Side-chain replacements in a nanobody designed against a DUF4258 protein

The target is a DUF4258 domain-containing protein from Actinomycetes.

Target sequence: MAQFLFVRRIRFTQSARKHRIGTARVLAVIRGQPPRIVPPPGPGLDEQWHWLGVDDRGLELEVIAVLTEKYLLVIHAMPTAFRRNEP

Starting nanobody, numbered sequentially along the chain: QVQLVESVGGLVQPGDSLRLSCAASGPNFRAYTMAWFRQVPGKEREFVSHIDVFGETNYADSVEGRFTISRDSAKRTVYLQMNTLAPEDTAAYYCAAALLFVPDPGEPDEYASWGQGTLVTVSS

The two are predicted to dock like this:
Amino acid sequence: MAQFLFVRRIRFTQSARKHRIGTARVLAVIRGQPPRIVPPPGPGLDEQWHWLGVDDRGLELEVIAVLTEKYLLVIHAMPTAFRRNEP
Amino acid sequence: QVQLVESVGGLVQPGDSLRLSCAASGPNFRAYTMAWFRQVPGKEREFVSHIDVFGETNYADSVEGRFTISRDSAKRTVYLQMNTLAPEDTAAYYCAAALLFVPDPGEPDEYASWGQGTLVTVSS
């Protein structure tokens, strides 16, 4: 019950919905460990909060969000198994 | 793994004001919800106030209107401004922290990190 109050504070960009990772799975990751906070990528942009952690199904996700004044805006949520392999 | 250290409390008169601070060490201060609790010997720890990661505040009824919680991320510090102090405010005051959000801000078990406490005495 109490977790539902914070869910109203989580929003997803359209791109963050690409892999169909729902709020409950994201919540499990972001509650499970502190983020790595990355400085703003440019002027006028917000710092990005990065999580790499296991969701409630036991699968590892990468979650990236921006903290706004009123909500946590998830801009990326993807299973790490879907990452591009880089040379 | 955030470590919390409260400022020195004090002995004050009824009607006085006092400001407590709690310095946090460790990474990612902005990712923590911060709270103040207090405890009178022989009684359970009592919620005083909290401030979440969005800057929203919540207060126990007994202190609302008299106490103000705030935070300064640059200094990695949370404050409790206590005005119009009364003898019933006498307690050990504890700073507490929880990662990101707290479903029940009044529940001490929701907070993983605690300061050592600082005594505030309000005497006549």

All structures and binding outcomes here come from computational prediction rather than measurement.

Trial 1, N28D/F54Y/L99T, is expected to reduce affinity sharply. In the starting binder, Asn28 in CDR1 hydrogen-bonds to the backbone of target Pro35, Phe54 in CDR2 rests against target Arg9, Leu67, Lys70 and Tyr71, and Leu99 in CDR3 covers target Gln33 and Pro34. The variant has no reliable predicted pose, so the cause is unclear, and the starting binder remains the working design.

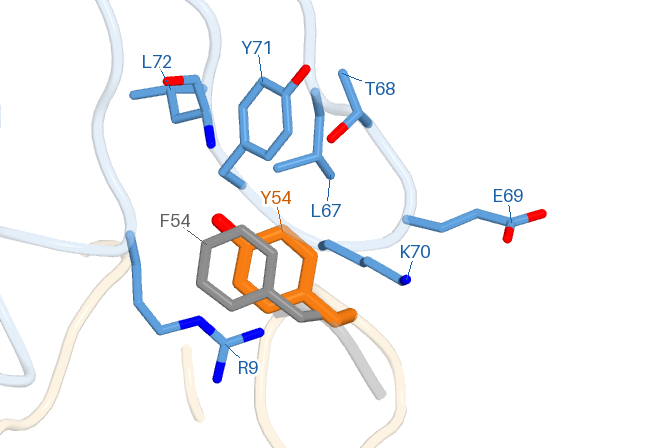
F54Y near target Arg9, Leu67, Lys70 and Tyr71, with the old side chain gray, the new one orange and target residues blue. These views use one predicted model apiece and draw its polar contacts as dashes; the text counts only contacts that most of the models share.

Trial 2 makes E56R/L99I, and affinity is expected to fall. Binder Glu56 in CDR2 forms a salt bridge with target Arg9, whereas an arginine there brings positive charges together. Ile99 keeps the leucine's contacts with target Gln33 and Pro34, so the charge reversal is the likelier cause. Neither replacement is kept.

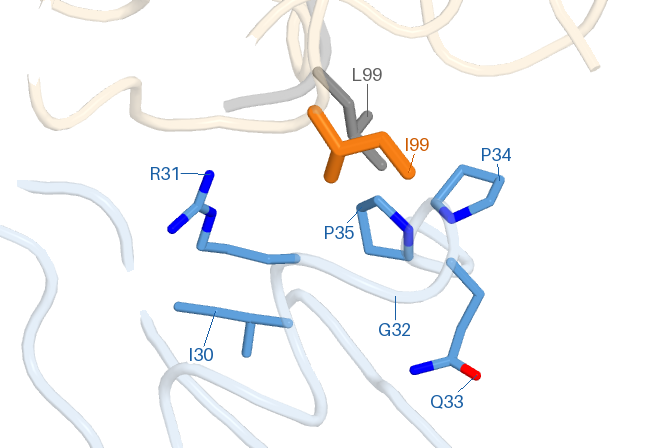
L99I beside target Gln33 and Pro34.

With N28G/R30S/L99K/F101P in trial 3, a large reduction in affinity is expected. The binder gives up Asn28, the salt bridge from Arg30 to target Glu47, and the CDR3 side chains Leu99 and Phe101, the latter lying against target Phe6 and Leu27. No dependable pose emerges to separate these effects, and the variant is dropped.

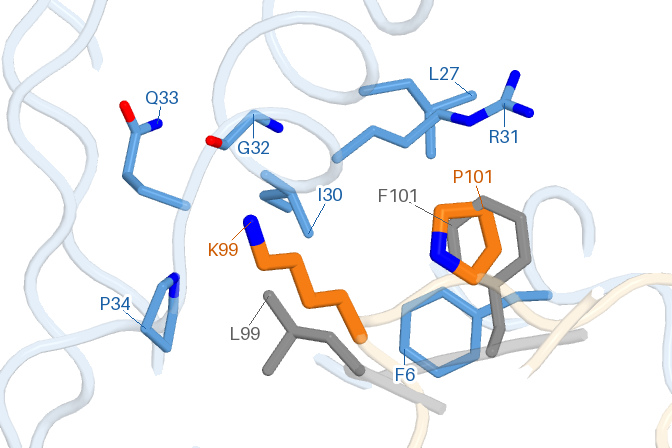
F101P and L99K near target Phe6, Leu27, Gln33 and Pro34.

Trial 4, E56D/L99N/L100I, is expected to enhance affinity. Binder Asp56 keeps the salt bridge to target Arg9. Asn99 still touches target Gln33 and Pro34, but also meets Arg31 and hydrogen-bonds to its backbone, which a leucine side chain cannot do. Binder Ile100 leaves target Phe6, retains Ile30 and Trp49, and adds Trp51 and Leu72, while binder Phe101 gains target Ile30 and Leu72. The new hydrogen bond and the rearranged hydrophobic packing may both help. This becomes the working design.

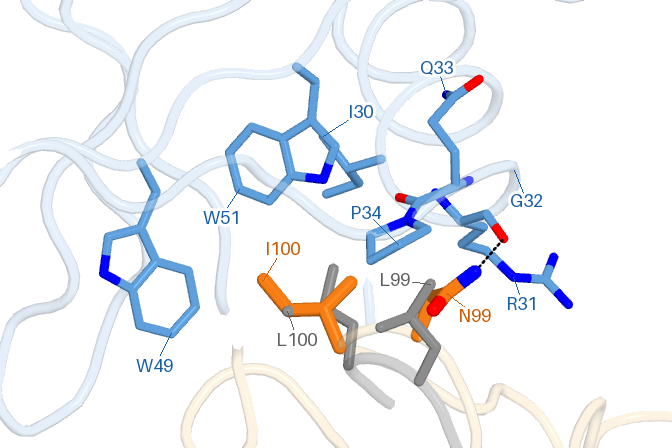
L99N and L100I among target Ile30, Arg31, Gln33, Trp49 and Trp51.

In trial 5, R30I/F101W is expected to reduce affinity. Binder Ile30 trades the salt bridge with target Glu47 for nonpolar contact with Trp49 and Leu67. The bulkier Trp101 loses target Ile10, Ile30 and Leu72, staying on Phe6 and reaching Gln3, Leu27 and Arg31. Binder Asn99 also shifts its backbone hydrogen bond from target Arg31 to Ile30. Either the lost charge pair or the altered CDR3 fit could be responsible, and the working design stands.

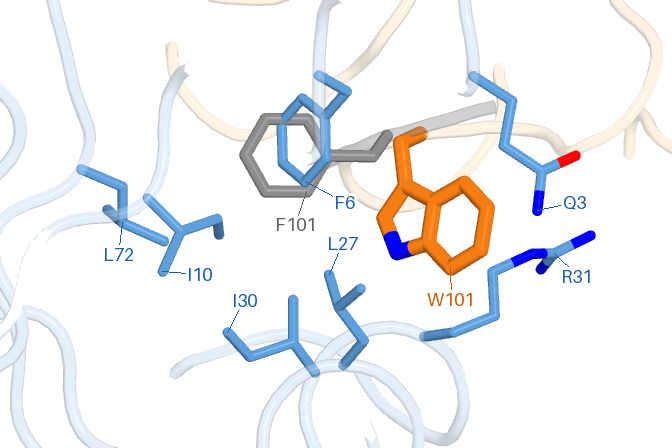
F101W near target Gln3, Phe6, Ile10, Leu27 and Arg31.

Trial 6 introduces I100P/V102M, which is expected to enhance affinity. Of the isoleucine's partners, binder Pro100 keeps only target Ile30. Met102 leans on target Arg31, where the valine merely grazed Phe6, and binder Tyr32 and Val53 pick up target Pro34 and Leu67, respectively. Proline restricts the backbone, so it may hold CDR3 in a useful shape despite touching less, though its effect is not isolated. Both replacements are carried forward.

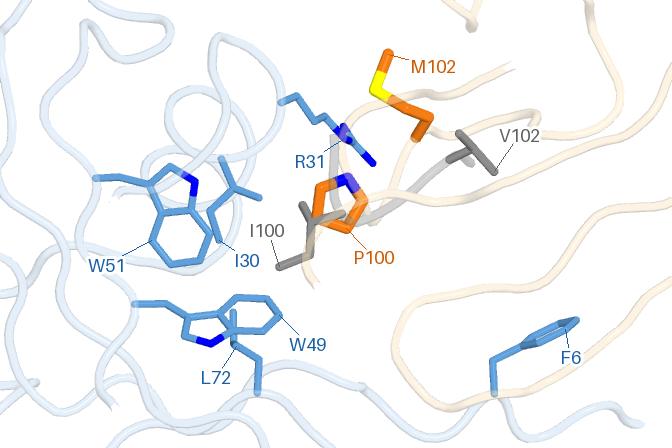
I100P and V102M near target Phe6, Ile30, Arg31 and Trp49.

Affinity is expected to decline with N99V/P103L in trial 7. Binder Val99 touches target Arg31, Gln33 and Pro34 but cannot make the asparagine's hydrogen bond. Leu103 spreads over target Gln3, Phe6 and Arg31, where the proline only brushed Arg31, and binder Phe101 loses target Leu27. The added nonpolar surface apparently does not make up for what is lost, so the pair is discarded.

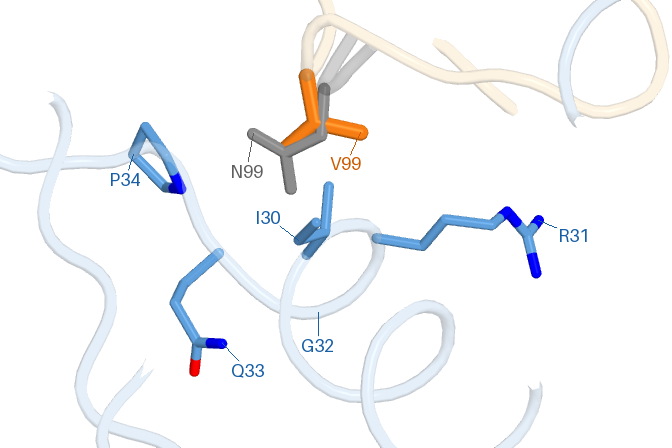
N99V beside target Arg31, Gln33 and Pro34.

Trial 8, R30P/F54L/P100S/F101W, is expected to reduce affinity greatly. It removes the binder's salt bridge to target Glu47, the ring beside target Leu67 and Tyr71, and the proline against target Ile30, while enlarging the side chain facing target Ile10, Leu27 and Leu72. The variant cannot be placed with confidence, leaving the cause open and the working design unchanged.

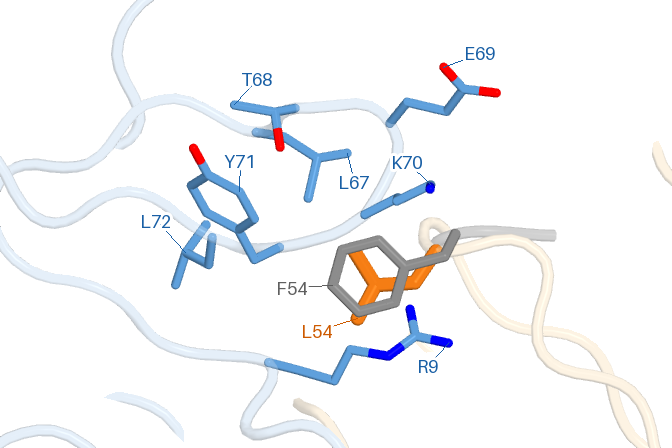
F54L near target Arg9, Leu67 and Tyr71, with the variant laid onto the earlier design's pose.

A steep loss of affinity is expected from R30D/D56Y/N99K in trial 9. Binder Asp30 puts an acid where arginine paired with target Glu47, Tyr56 has no charge to offer target Arg9, and Lys99 displaces the asparagine bonded to target Arg31. Poor charge matching is plausible, but there is no trustworthy pose to confirm it. None is kept.

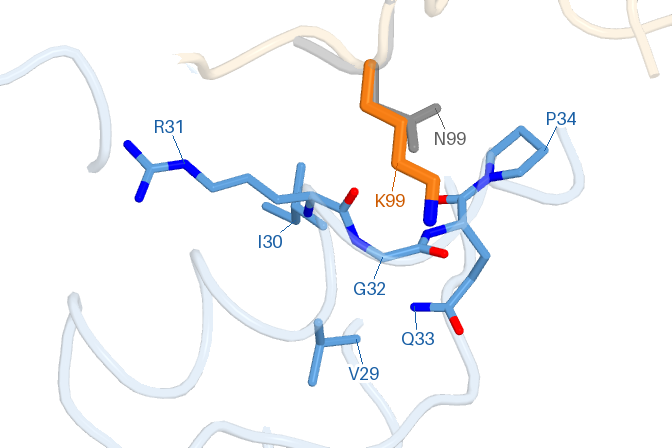
N99K near target Arg31 and Gln33, with the variant laid onto the earlier design's pose.

Trial 10 combines N28T/R30K/T33D/F101L and is expected to enhance affinity. Binder Lys30 preserves the salt bridge with target Glu47 and also lies along Ile37. Leu101 keeps target Ile10, Leu27 and the backbone hydrogen bond to Arg31, exchanging Leu72 for Arg9 and Ile30. Binder Thr28 loses the hydrogen bond to target Pro35, which suggests that bond is dispensable, and binder position 33 has no steady contact before or after. The credit cannot be divided, and all four enter the working design.

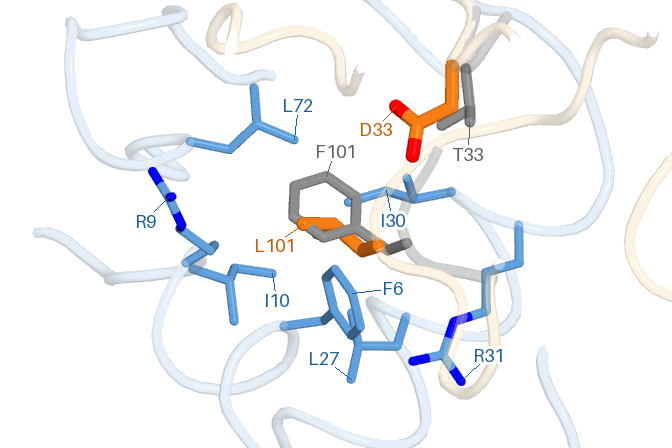
F101L and T33D, with target Arg9, Ile10, Leu27, Ile30 and Arg31.

For trial 11, H50V/D52Y/L101E, the expected result is much lower affinity. Binder Glu101 hydrogen-bonds to the backbones of target Arg9 and Arg31 and still meets Leu27, but loses Ile10 and Ile30. A carboxylate is probably a poor match for this hydrophobic patch. Binder positions 50 and 52 in CDR2 make little or no target contact in either form, although they could affect loop shape. The variant is set aside.

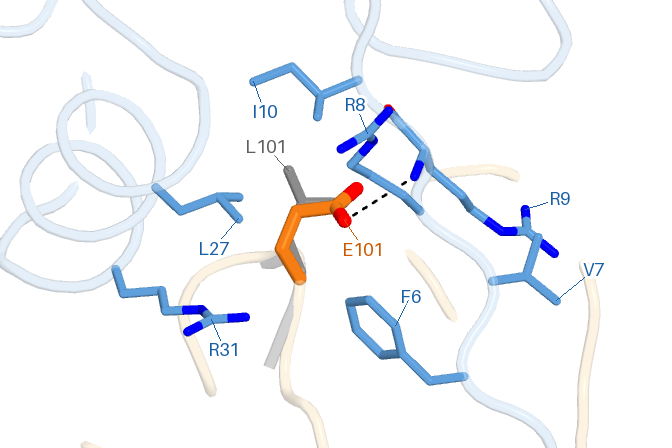
L101E near target Arg9, Ile10, Leu27 and Arg31.

Trial 12, A31L/M102W, is expected to reduce affinity substantially. Binder Leu31 keeps the alanine's contacts with target Pro35 and Trp49 and adds Leu67, while Trp102, like the methionine, only skims target Arg31. Nearby, binder Lys30 loses target Ile37, Asn99 loses target Gln33, and Leu101 loses target Arg9. The larger side chains may be nudging their neighbors out of place, and neither is retained.

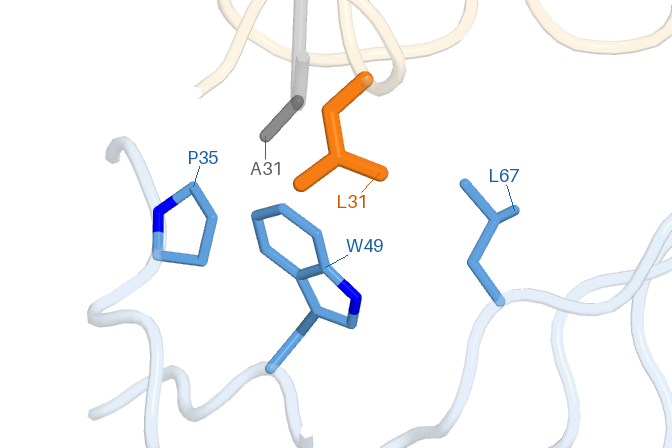
A31L against target Pro35, Trp49 and Leu67.

In trial 13, F54L/N99R/P103L is expected to cut affinity heavily. Binder Leu54 holds target Arg9, Leu67 and Tyr71 but no longer reaches Lys70. Arg99 keeps the backbone hydrogen bond to target Arg31, though it brings positive charge near that arginine. Leu103 extends to target Gln3 and Phe6, and binder Leu101 slips off target Leu27. These modest contact changes do not fully explain so large a drop. The working design stays.

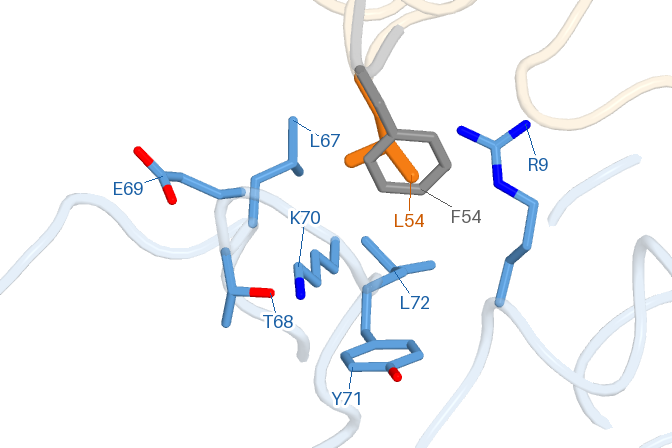
F54L among target Arg9, Leu67, Lys70 and Tyr71.

Trial 14, D56E/L101F/P105I, is expected to leave affinity about the same. Binder Glu56 pairs with target Arg9 as the aspartate does. Phe101 keeps target Ile10, Leu27 and Ile30 and gains Leu72, while losing Arg9 and the hydrogen bond to Arg31. Binder position 105 stays clear of the target. Both contact sites seem to tolerate a chemically similar residue, but with no gain the replacements are not adopted.

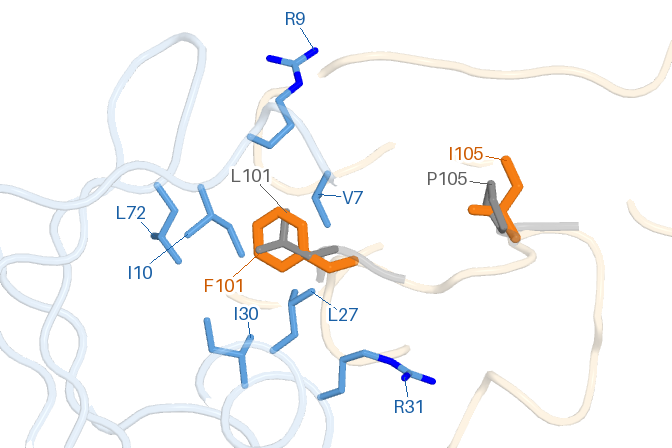
L101F and P105I, with target Ile10, Leu27, Ile30 and Leu72.

K30V/N99Y/L101D, in trial 15, is expected to reduce affinity markedly. Binder Val30 keeps target Ile37 but loses the Glu47 salt bridge, and Tyr99 covers target Arg31 through Pro34 without the asparagine's hydrogen bond. Asp101 gains a salt bridge with target Arg8 and hydrogen bonds to the Arg8 and Arg9 backbone, yet abandons Leu27 and Ile30. As with glutamate there, new polar bonds appear insufficient to offset the losses. The variant is dropped.

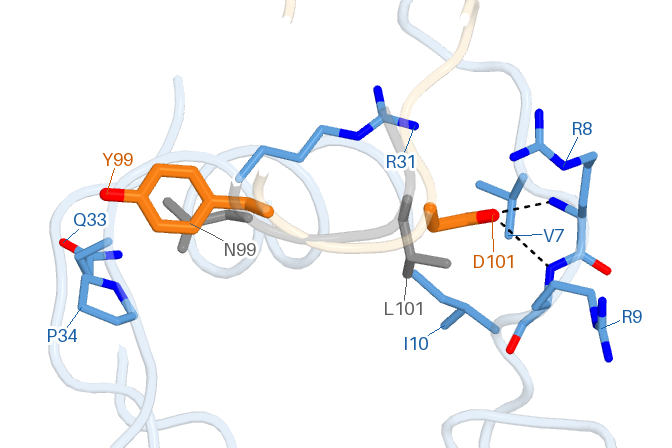
L101D and N99Y near target Arg8, Arg9, Arg31, Gln33 and Pro34.

Trial 16 makes Y32E/P103W, and affinity is expected to fall a long way. In the working design, binder Tyr32 sits against target Pro34 and binder Pro103 against target Arg31. Exchanging the aromatic ring for a charge, or the compact proline for a large indole, could disturb either contact, but the predicted pose is too uncertain to say. Neither is kept.

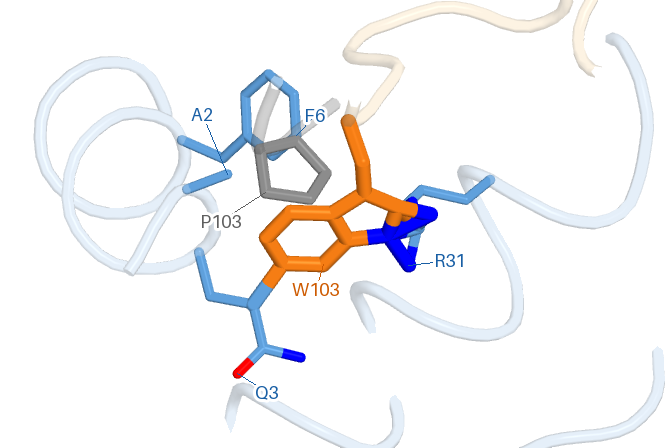
P103W near target Gln3, Phe6 and Arg31.

With K30M/F54K/N58V, trial 17 is expected to reduce affinity severely. Binder Met30 cannot form a salt bridge with target Glu47, and Lys54 substitutes a positive charge for the ring that lay beside target Arg9 and Lys70. The original binder Asn58 has no steady target contact. Without a credible pose, repulsion remains a guess, and the working design is unchanged.

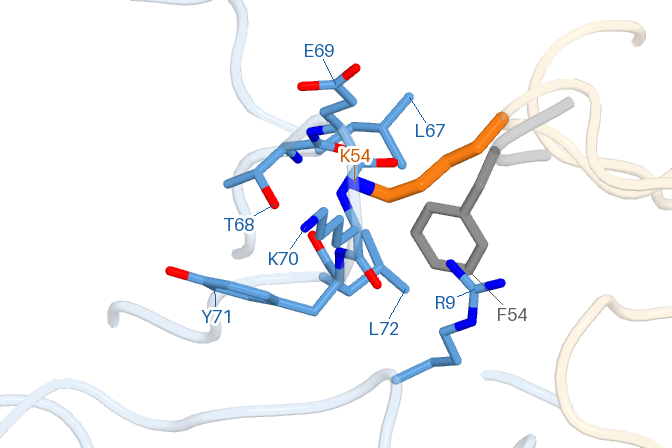
F54K near target Arg9, Leu67, Lys70 and Tyr71, with the variant laid onto the earlier design's pose.

Trial 18, D52Y/N99Q/L101F, is expected to lower affinity considerably. Binder Tyr52 now meets target Phe6, whereas the aspartate only grazed Arg9. The longer Gln99 touches target Arg31, Gln33 and Pro34 but misses the backbone hydrogen bond. Phe101 adds target Phe6 and loses its own hydrogen bond to Arg31. Since phenylalanine was tolerated there in trial 14, the other replacements are the stronger suspects. The variant is not kept.

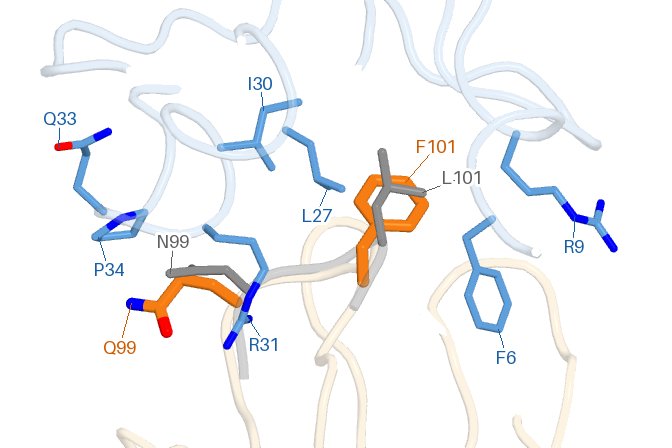
L101F and N99Q near target Phe6, Leu27, Ile30, Arg31 and Gln33.

In trial 19, P100N/M102D is expected to bring a large reduction in affinity. Binder Asn100 leaves target Ile30 for Gln33 and Arg31, hydrogen-bonding to the Arg31 backbone, and Asp102 forms a salt bridge with that same arginine. However, the pose shifts: binder Asn99 loses its hydrogen bond, and binder Lys30 and Ala31 lose target Ile37 and Pro35, respectively. The new bonds seem to come at the expense of the wider fit, so the pair is discarded.

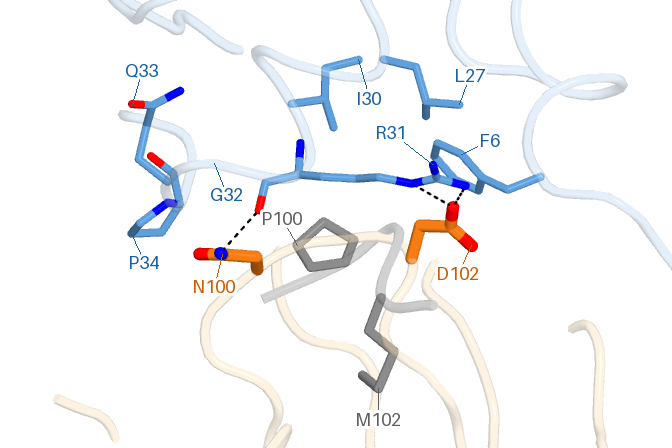
P100N and M102D near target Phe6, Ile30, Arg31 and Gln33, with the old binder laid onto the new pose.

The best design overall is the one from trial 10, which differs from the start by N28T/R30K/T33D/E56D/L99N/L100P/F101L/V102M. Its interface is confidently predicted, and it is expected to have much higher affinity than the starting binder.

Final sequence: QVQLVESVGGLVQPGDSLRLSCAASGPTFKAYDMAWFRQVPGKEREFVSHIDVFGDTNYADSVEGRFTISRDSAKRTVYLQMNTLAPEDTAAYYCAAANPLMPDPGEPDEYASWGQGTLVTVSS

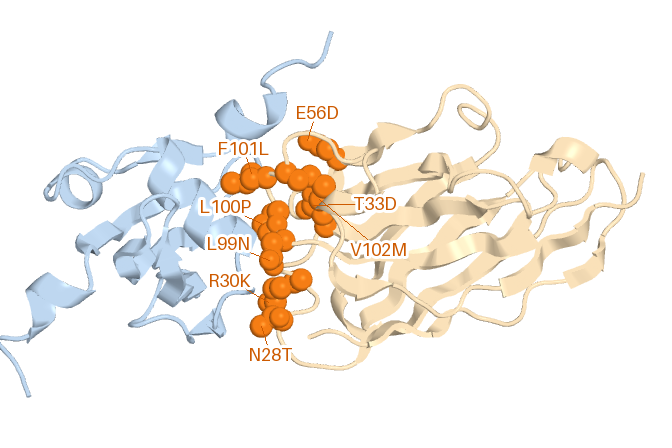
The whole final complex, with the target pale blue, the binder pale orange and side chains that differ from the start as orange spheres.

For this target, the predictions favor a hydrophobic CDR3 contact supported by matched charges, bearing in mind that every trial changed several residues together. Binder position 101 does best with leucine or phenylalanine against target Ile10, Leu27 and Ile30. Beside it, proline is favored at 100, asparagine at 99 to hydrogen-bond to the backbone of target Arg31, and proline at 103 against that arginine. In CDR1, the binder's preferred residues are lysine or arginine at 30 for target Glu47, a small alanine at 31 against target Pro35 and Trp49, and tyrosine at 32 on target Pro34. In CDR2, they are phenylalanine at 54, against target Arg9, Leu67, Lys70 and Tyr71, and aspartate or glutamate at 56 for target Arg9.

The predictions disfavor variants that break either salt bridge, bring positive charge toward target Arg9, replace binder Phe54 or Asn99, put an acid or tryptophan at binder position 101, or add bulk at binder positions 31, 52 or 103. An extra hydrogen bond or salt bridge is not expected to help if it costs the hydrophobic packing or moves the nanobody out of its pose.